Binder substitutions against a HIT domain-containing protein

The target, a HIT domain-containing protein from Nitrososphaerota: MQSSLNELGICPMCQVVGAETGGPRQILATDFYVAFTPWVSKHSYEFWIYPKHHQTSILKMSQKEMMDLALMLRSTLGGLAKALDNSAFNLVFHSSSEKKTTKQIHWHIEVYPKISTWAGLELGAGIFVNEVSPENAAQVLGSMSRKELAQMVGIT

The starting design, a 65-residue minibinder: DDEVEVDVDGDVVVNIAPRGSKFRVRLKDDDDKETLILEQDKDGRVTVIQVKEDGDKMVSTVDIN

The predicted pose of the binder on its target:
């Protein structure tokens, strides 16, 4: 990540966000944000939420950006709850103030579901939930998130 | 009650293990004197609150109809 910035003078995560938007690991894109599963996932159904434009601080949002973040969180966390039977999860926040530009942080939220493996044993102990590819996870979470989004925008 | 308060400073990690549909996280930056509050209530309503340095609040709430 740091080497890409040094070589191109561009934030590496800006490049990743651009590549993942509209891609096979996209869960949901709103006006200001994109949610996607990382290409190298450490946890089944792990996903990240990034602002589309480079911003270092999560604290420096316009009202439109705040509304859109609430929409993104409600949609993707609601979709996660549907997909994983309301499993517990951890939220991880990465952010820095704009006054500290040494790392060129592109703020984001990471979501790590806590998935029980006992449910995977119903297939005769042959398949575990942690074998879900990031592409398949994005498809599942995207389907559920779009259902949540449709409910919120009042398209009745 | 389940509020987590964390100072925002590059590579900040907040470990929140909410159960079901409820959480509240408070993010602060000592440099800017601003606070962002992220919460989801038991009904899935998500609220984003920004408290400015002068105490002014901006609130955005999203709910299932």
């Amino acid at each position: 990540m740091q080497s890409s910035l040094n070589e191109l003078g561009i934030c590496p995560m800006c490049q990743v966000v651009g590549a993942e938007t509209g891609g096979p690991r996209q869960i949901l894109a709103t006006d200001f944000y994109v949610a996607f599963t990382p290409w190298v996932s450490k946890h089944s159904y792990e996903f990240w939420i990034y602002p589309k434009h480079h911003q270092t601080s999560i604290l420096k949002m316009s009202q439109k950006e705040m509304m859109d973040l609430a929409l993104m969180l409600r949609s993707t966390l609601g979709g996660l709850a549907k997909a994983l039977d309301n499993s517990a999860f951890n939220l991880v926040f990465h952010s820095s103030s704009e006054k500290k530009t040494t790392k060129q942080i592109h703020w984001h939220i990471e979501v790590y579901p806590k998935i029980s493996t006992w449910a995977g044993l119903e297939l005769g102990a042959g398949i575990f939930v942690n074998e879900v590819s990031p592409e398949n996870a994005a498809q599942v979470l995207g389907s559920m998130s779009r259902k949540e989004l449709a409910q919120m925008v009042g398209i009745t | 009650d389940d509020e987590v308060e964390v100072d925002v400073d590059g590579d900040v990690v907040v470990n929140i293990a909410p159960r079901g549909s409820k959480f509240r996280v408070r993010l602060k930056d000592d440099d800017d004197k601003e606070t962002l509050i992220l919460e989801q209530d038991k009904d899935g309503r998500v609220t984003v609150i920004q408290v400015k340095e002068d105490g002014d609040k901006m609130v955005s709430t999203v709910d299932i109809n």

The site spans target strand residues L91, V92 and F93, a helical surface bearing M66, A70, L73 and R74, and loops that supply nonpolar I58 and L59 and positively charged K60, K99 and K100. The binder covers it with mostly nonpolar strand side chains, while its acidic loops meet the lysines. All structures and outcomes here come from computation, and none from measurement.

Each design is built from the working design, the best so far, and compared with it. Residues belong to the binder unless identified as the target's.

Q: What does V12I+D32Y do to the starting design?

A: Predicted affinity is essentially unchanged. At loop position 12, isoleucine only grazes target V92 and F93, as valine does. Tyrosine at loop position 32 gives up salt bridges to target K60 and K99, which suggests these bridges matter little. Neither substitution is kept.

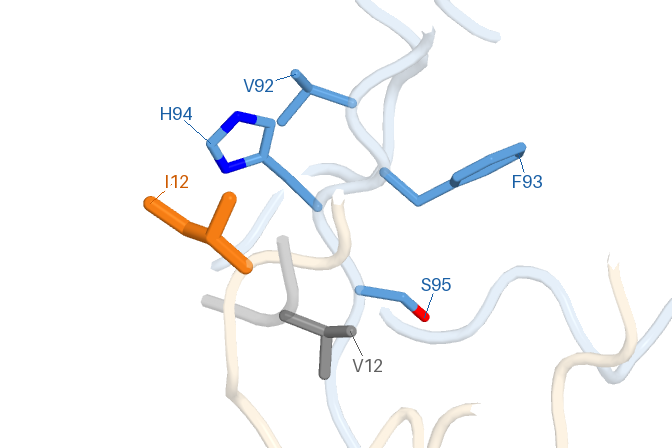
V12I near target V92, F93, H94 and S95, with the old side chain gray, the new one orange and target residues blue. Each close-up shows one of several predicted models, with close polar atoms joined by dashes; the discussion ignores those that don't recur across predictions.

Q: How does V48I+D63E fare?

A: It ranks higher and becomes the working design. On strand 5, I48 retains valine's contacts with target M66 and A70 and also reaches target L69. On strand 6, residue 63 stays peripheral, while nearby contacts rearrange. The extra carbon at 48 plausibly fills space against the helix, though the pair's effects cannot be separated.

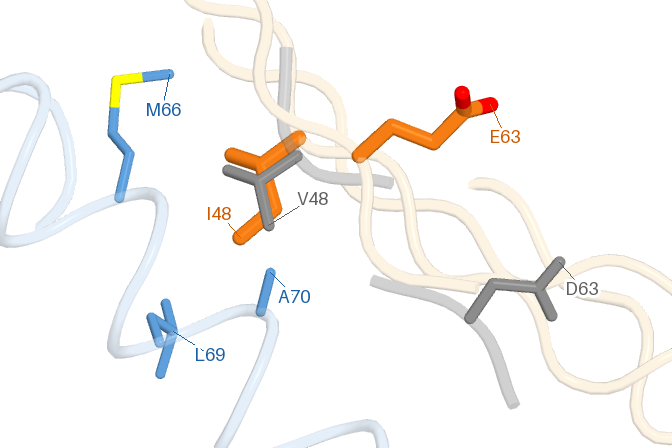
V48I+D63E, shown with target M66, L69 and A70.

Q: What follows from F23M+L27Y+L36E?

A: Predicted affinity decreases sharply, and the set is dropped. The variant has no reliable modelled placement. In the working design, these residues of strands 3 and 4 cover nonpolar surface: F23 meets target L77 and L91, L27 meets target I58 and F93, and L36 meets target I58, L59 and M61. Burying a hydroxyl and a charge there is a likely cost.

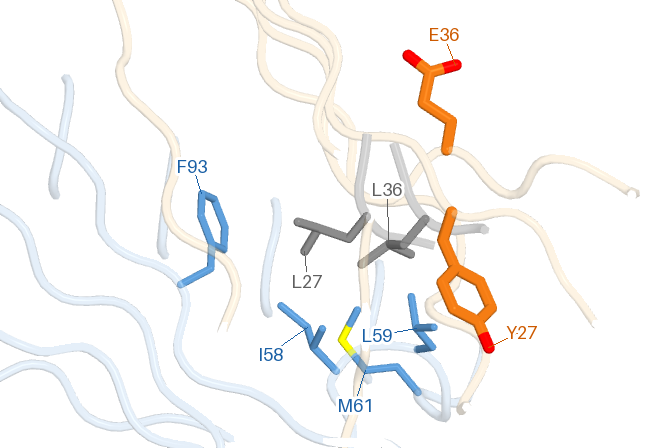
L27Y+L36E overlaid on the earlier design's pose, with target I58, L59, M61 and F93.

Q: What about G10L+A17V+F23L?

A: The combination is computed to be neutral and is not adopted. Loop residue L10 only brushes target S95. V17, also in a loop, gains packing and a backbone hydrogen bond with target F89, while the smaller L23 keeps target L91 but loses target L77. The salt bridge from D9 to target K100 also goes, so gains and losses may cancel.

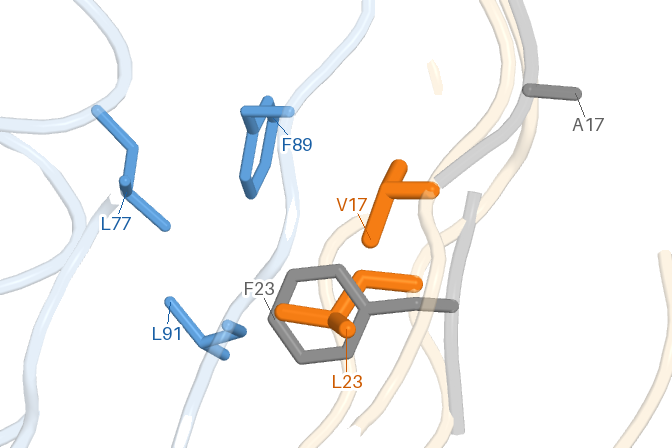
F23L+A17V beside target L77, F89 and L91.

Q: What is the effect of S60V alone?

A: It is predicted to diminish binding, so serine stays. On strand 6, valine adds target M67 to serine's contact with target M66. Nearby, V62 trades target M66 and M67 for target A70, which I64 loses. A branched side chain may change how the strand sits on the helix, though the contacts show no clear cause.

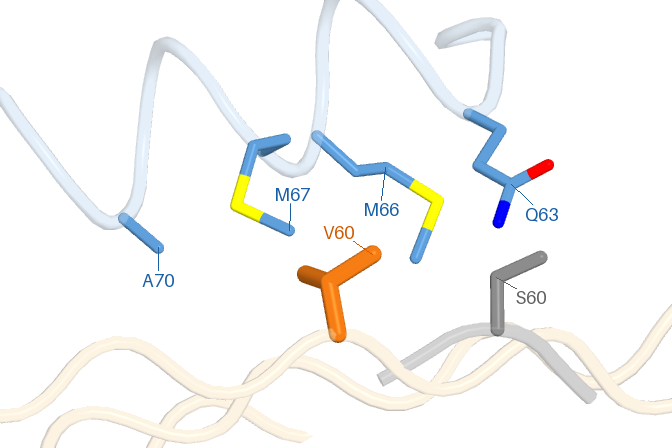
S60V with target Q63, M66, M67 and A70, the old binder overlaid on the new pose.

Q: How does E34Q+I49M+S60I compare?

A: It ranks lower and is set aside. Neutral Q34 loses the loop's salt bridge to target K60, and strand 5 residue 49 loses its faint contact with target M66. I60 reaches target Q63 as well as M66, but Q50 loses a hydrogen bond to the backbone of target M61. Either the lost polar contacts or another branched residue at 60 could be responsible.

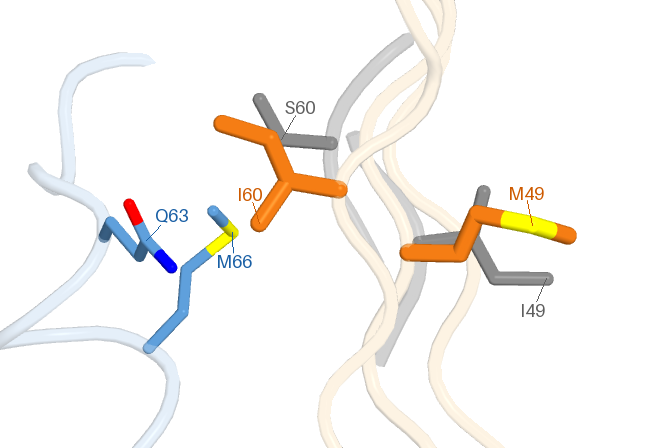
S60I+I49M, shown with target Q63 and M66.

Q: What happens when R19E reverses a loop charge?

A: The substitution is computed to be unfavorable, and arginine remains. R19 donates a hydrogen bond to the backbone of target D85, whereas glutamate finds no lasting partner. Its carboxylate cannot donate that bond and may be repelled by the aspartate.

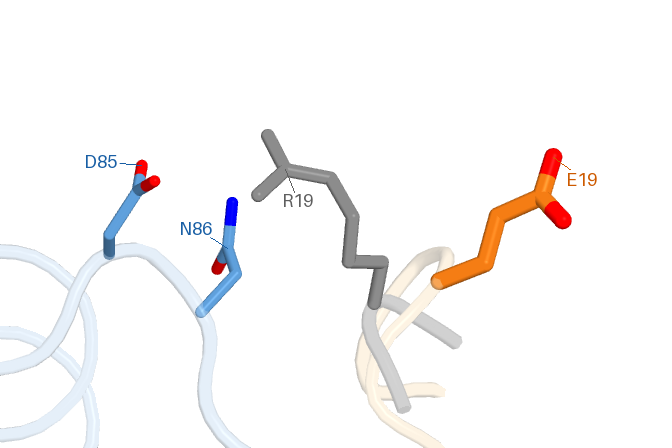
R19E near target D85 and N86.

Q: Where does A17V+D32H+L38H rank?

A: Far lower, and it is discarded with no dependable pose to inspect. Beforehand, A17 and D32 make little or no contact, while L38 on strand 4 rests against target F93. Since A17V and another replacement of D32 appear in neutral designs, polar histidine at the nonpolar position 38 is the main suspect.

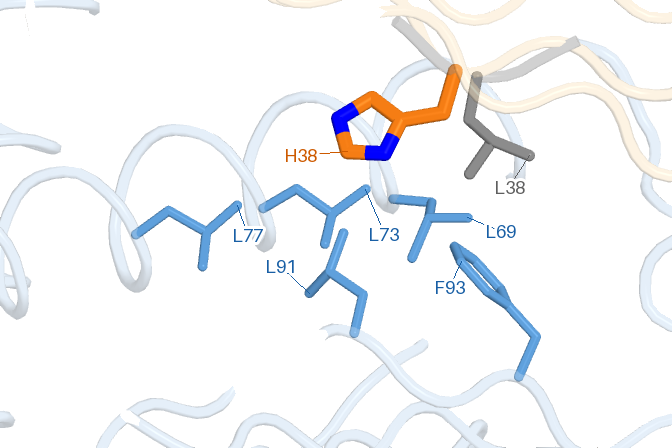
L38H among target L69, L73, L77, L91 and F93.

Q: What does G44D do on strand 5?

A: It is expected to hurt, so glycine is retained. Both residues hydrogen-bond through their backbone to target R74, and aspartate adds no salt bridge despite the opposite charge. Elsewhere, F23 loses target L77 and V62 loses target M66. Glycine may allow a backbone shape that aspartate strains.

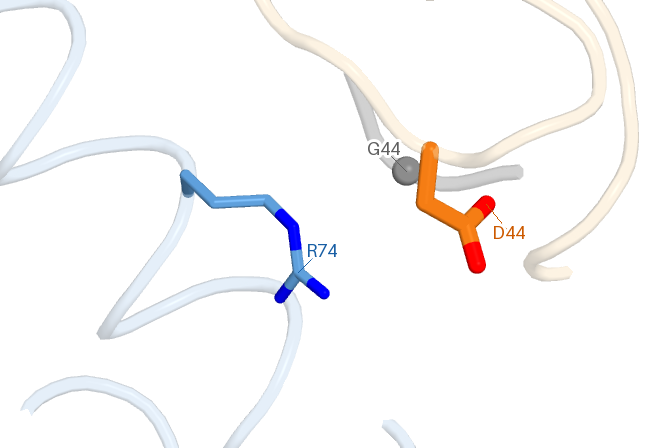
G44D beside target R74.

Q: What comes of V12P+Q40R+Q50R?

A: Predicted affinity increases, and all three enter the working design. P12 preserves valine's packing and backbone hydrogen bond with target F93, perhaps while stiffening the loop. R40 on strand 4 loosens contact with target L77. On strand 5, R50 keeps glutamine's hydrogen bonds to the backbone of target L59 and M61 and adds packing against target K60, despite their like charges. The pose shifts, bringing V13 against target N90 and D31 against target S97. No single substitution can take the credit.

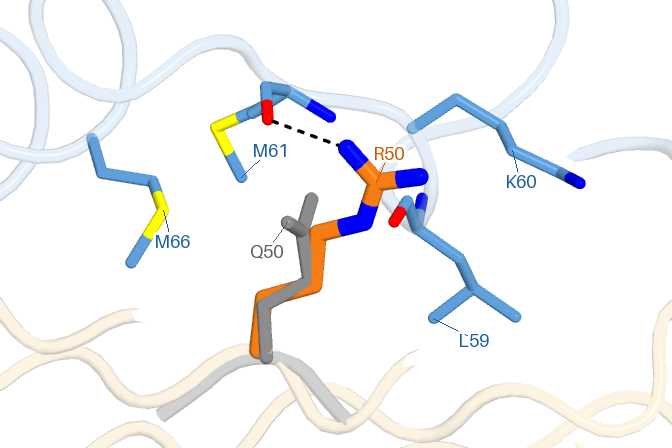
Q50R with target L59, K60, M61 and M66.

Q: How does R19W+L36M+M58R turn out?

A: It is computed to be unfavorable and is not kept. W19 lies against target A81 and N86 but gives up the salt bridge that R19 now makes with target D85. On strand 6, R58 loses methionine's contacts with target S62, Q63 and M66. M36 covers target I58 and M61 as leucine does, so the other two substitutions seem likelier causes.

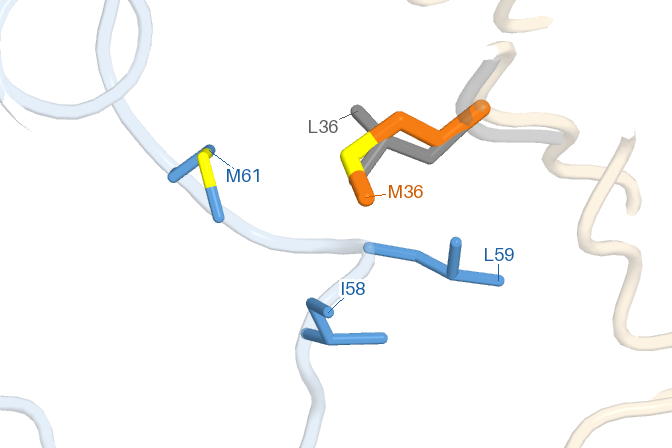
L36M beside target I58, L59 and M61.

Q: And P12F+R19A+D32N?

A: This design ranks lower, leaving the working design unchanged. F12 touches target F93 and S95 but lacks proline's backbone hydrogen bond, and neighboring D11 lets go of target H94. A19 loses the bonds to target D85 and N86. N32 adds a hydrogen bond to target K99, apparently too little to compensate.

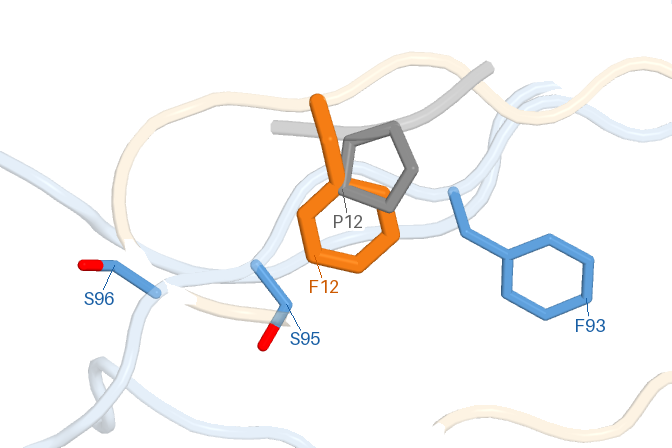
P12F with target F93, S95 and S96, the old binder superimposed on the new pose.

Q: What is the result of V8P+D11T+I16V?

A: Predicted affinity decreases, and none is carried forward. Each substitution thins a contact. In the loop, P8 only skims target S95, and T11 loses aspartate's hydrogen bond to target H94. On strand 2, the shorter V16 keeps its backbone bond to target F89 but no longer reaches target L91. Any of these losses could contribute.

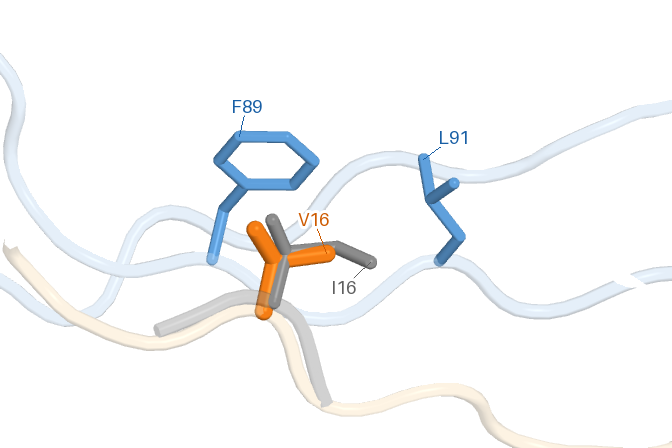
I16V next to target F89 and L91.

Q: Where does E34P+M58I+E63H stand?

A: It ranks about level, so the working design stays. P34 loses the salt bridge to target K60, I58 loses methionine's packing, and H63 remains peripheral. New contacts from D29 to target S97 and E98 may compensate. Neither E34 nor M58 appears indispensable.

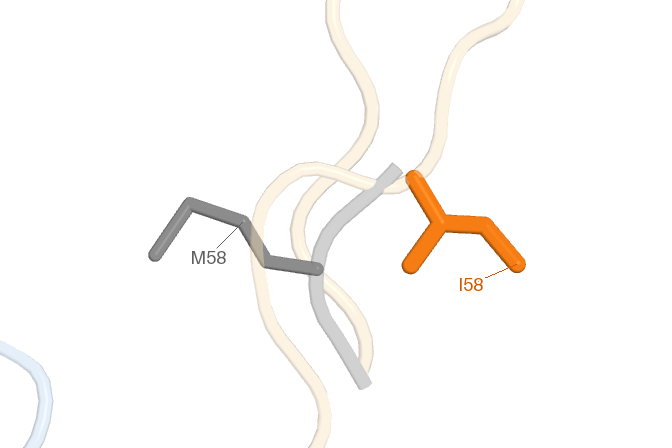
M58I with the old binder overlaid on the new pose and no target residue close enough to draw.

Q: What do the polar replacements V14S+M58N bring?

A: They are predicted to diminish binding and are dropped. On strand 2, S14 loses valine's packing against target F93 and its backbone hydrogen bond with target L91. N58 makes no stable contact, and as the pose shifts, D9 and D11 lose target K100 and H94. Because the previous design tolerates losing M58, weaker strand pairing at 14 is the likelier explanation.

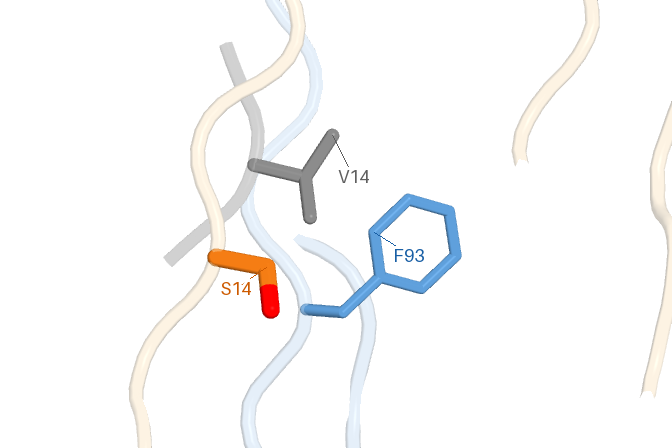
V14S near target F93, with the old binder placed on the new pose.

Q: How does V46L fare on its own?

A: It is predicted to boost binding and joins the working design. On strand 5, leucine keeps target A70 and R74 and reaches target L73, a contact valine makes at the start but lacks by this stage. The longer nonpolar side chain probably fits the helix more fully. P18 also gains target N86 and S60 bonds to the backbone of target T156, although F23 and V25 lose packing.

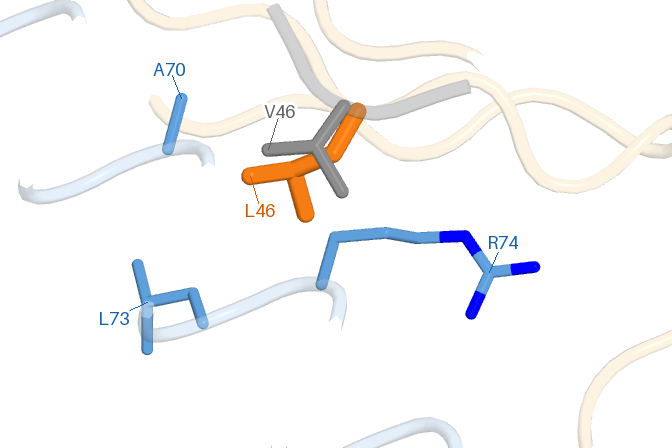
V46L against target A70, L73 and R74.

Q: What does the same exchange do on strand 6, as V62L?

A: It is expected to hurt, and valine stays. Leucine keeps target A70 and R74 but trades target M152 and I155 for target M67 and L71. Hydrogen bonds from S60 and T61 to target T156, and from E63 to target V153, disappear. The added bulk seems to pull strand 6 away from the target's terminal strand.

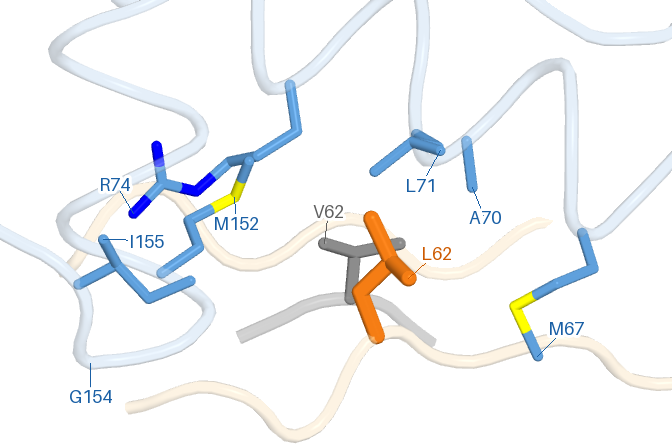
V62L among target M67, A70, L71, R74, M152 and I155.

The best design overall is the one obtained with V46L, carrying V12P+Q40R+V46L+V48I+Q50R+D63E. It ranks far higher than the start, and its interface is predicted with confidence.

Its sequence: DDEVEVDVDGDPVVNIAPRGSKFRVRLKDDDDKETLILERDKDGRLTIIRVKEDGDKMVSTVEIN

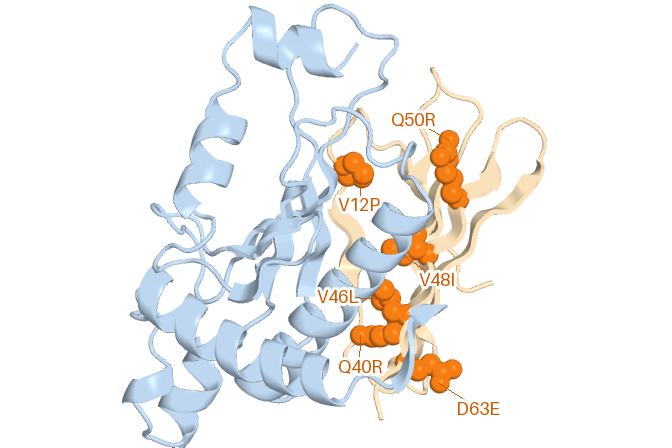
The final complex, with the target pale blue, the binder pale orange and side chains that differ from the start as orange spheres.

Against this target, the predictions favor a nonpolar center flanked by paired backbones. L46 and I48 suit the target helix from M66 to R74, with leucine at 46 the only gain isolated by a single substitution. L27, L36 and L38 cover target I58, M61 and F93. On one flank, P12, V14 and I16 supply nonpolar packing and backbone bonds along target F89 to F93. On the other, small S60 and V62 appear to let strand 6 pair with the target's terminal strand.

Around this center, the predictions favor arginine at 19, glycine at 44 and a long hydrogen-bond donor at 50, while the salt bridges from 32 and 34 and the packing of M58 seem more dispensable. They disfavor branched residues at 60, leucine at 62 and acids at 19 or 44. Judging from combined substitutions, they also disfavor smaller side chains at 14 and 16 and, most strongly, polar or charged groups at 27, 36 and 38.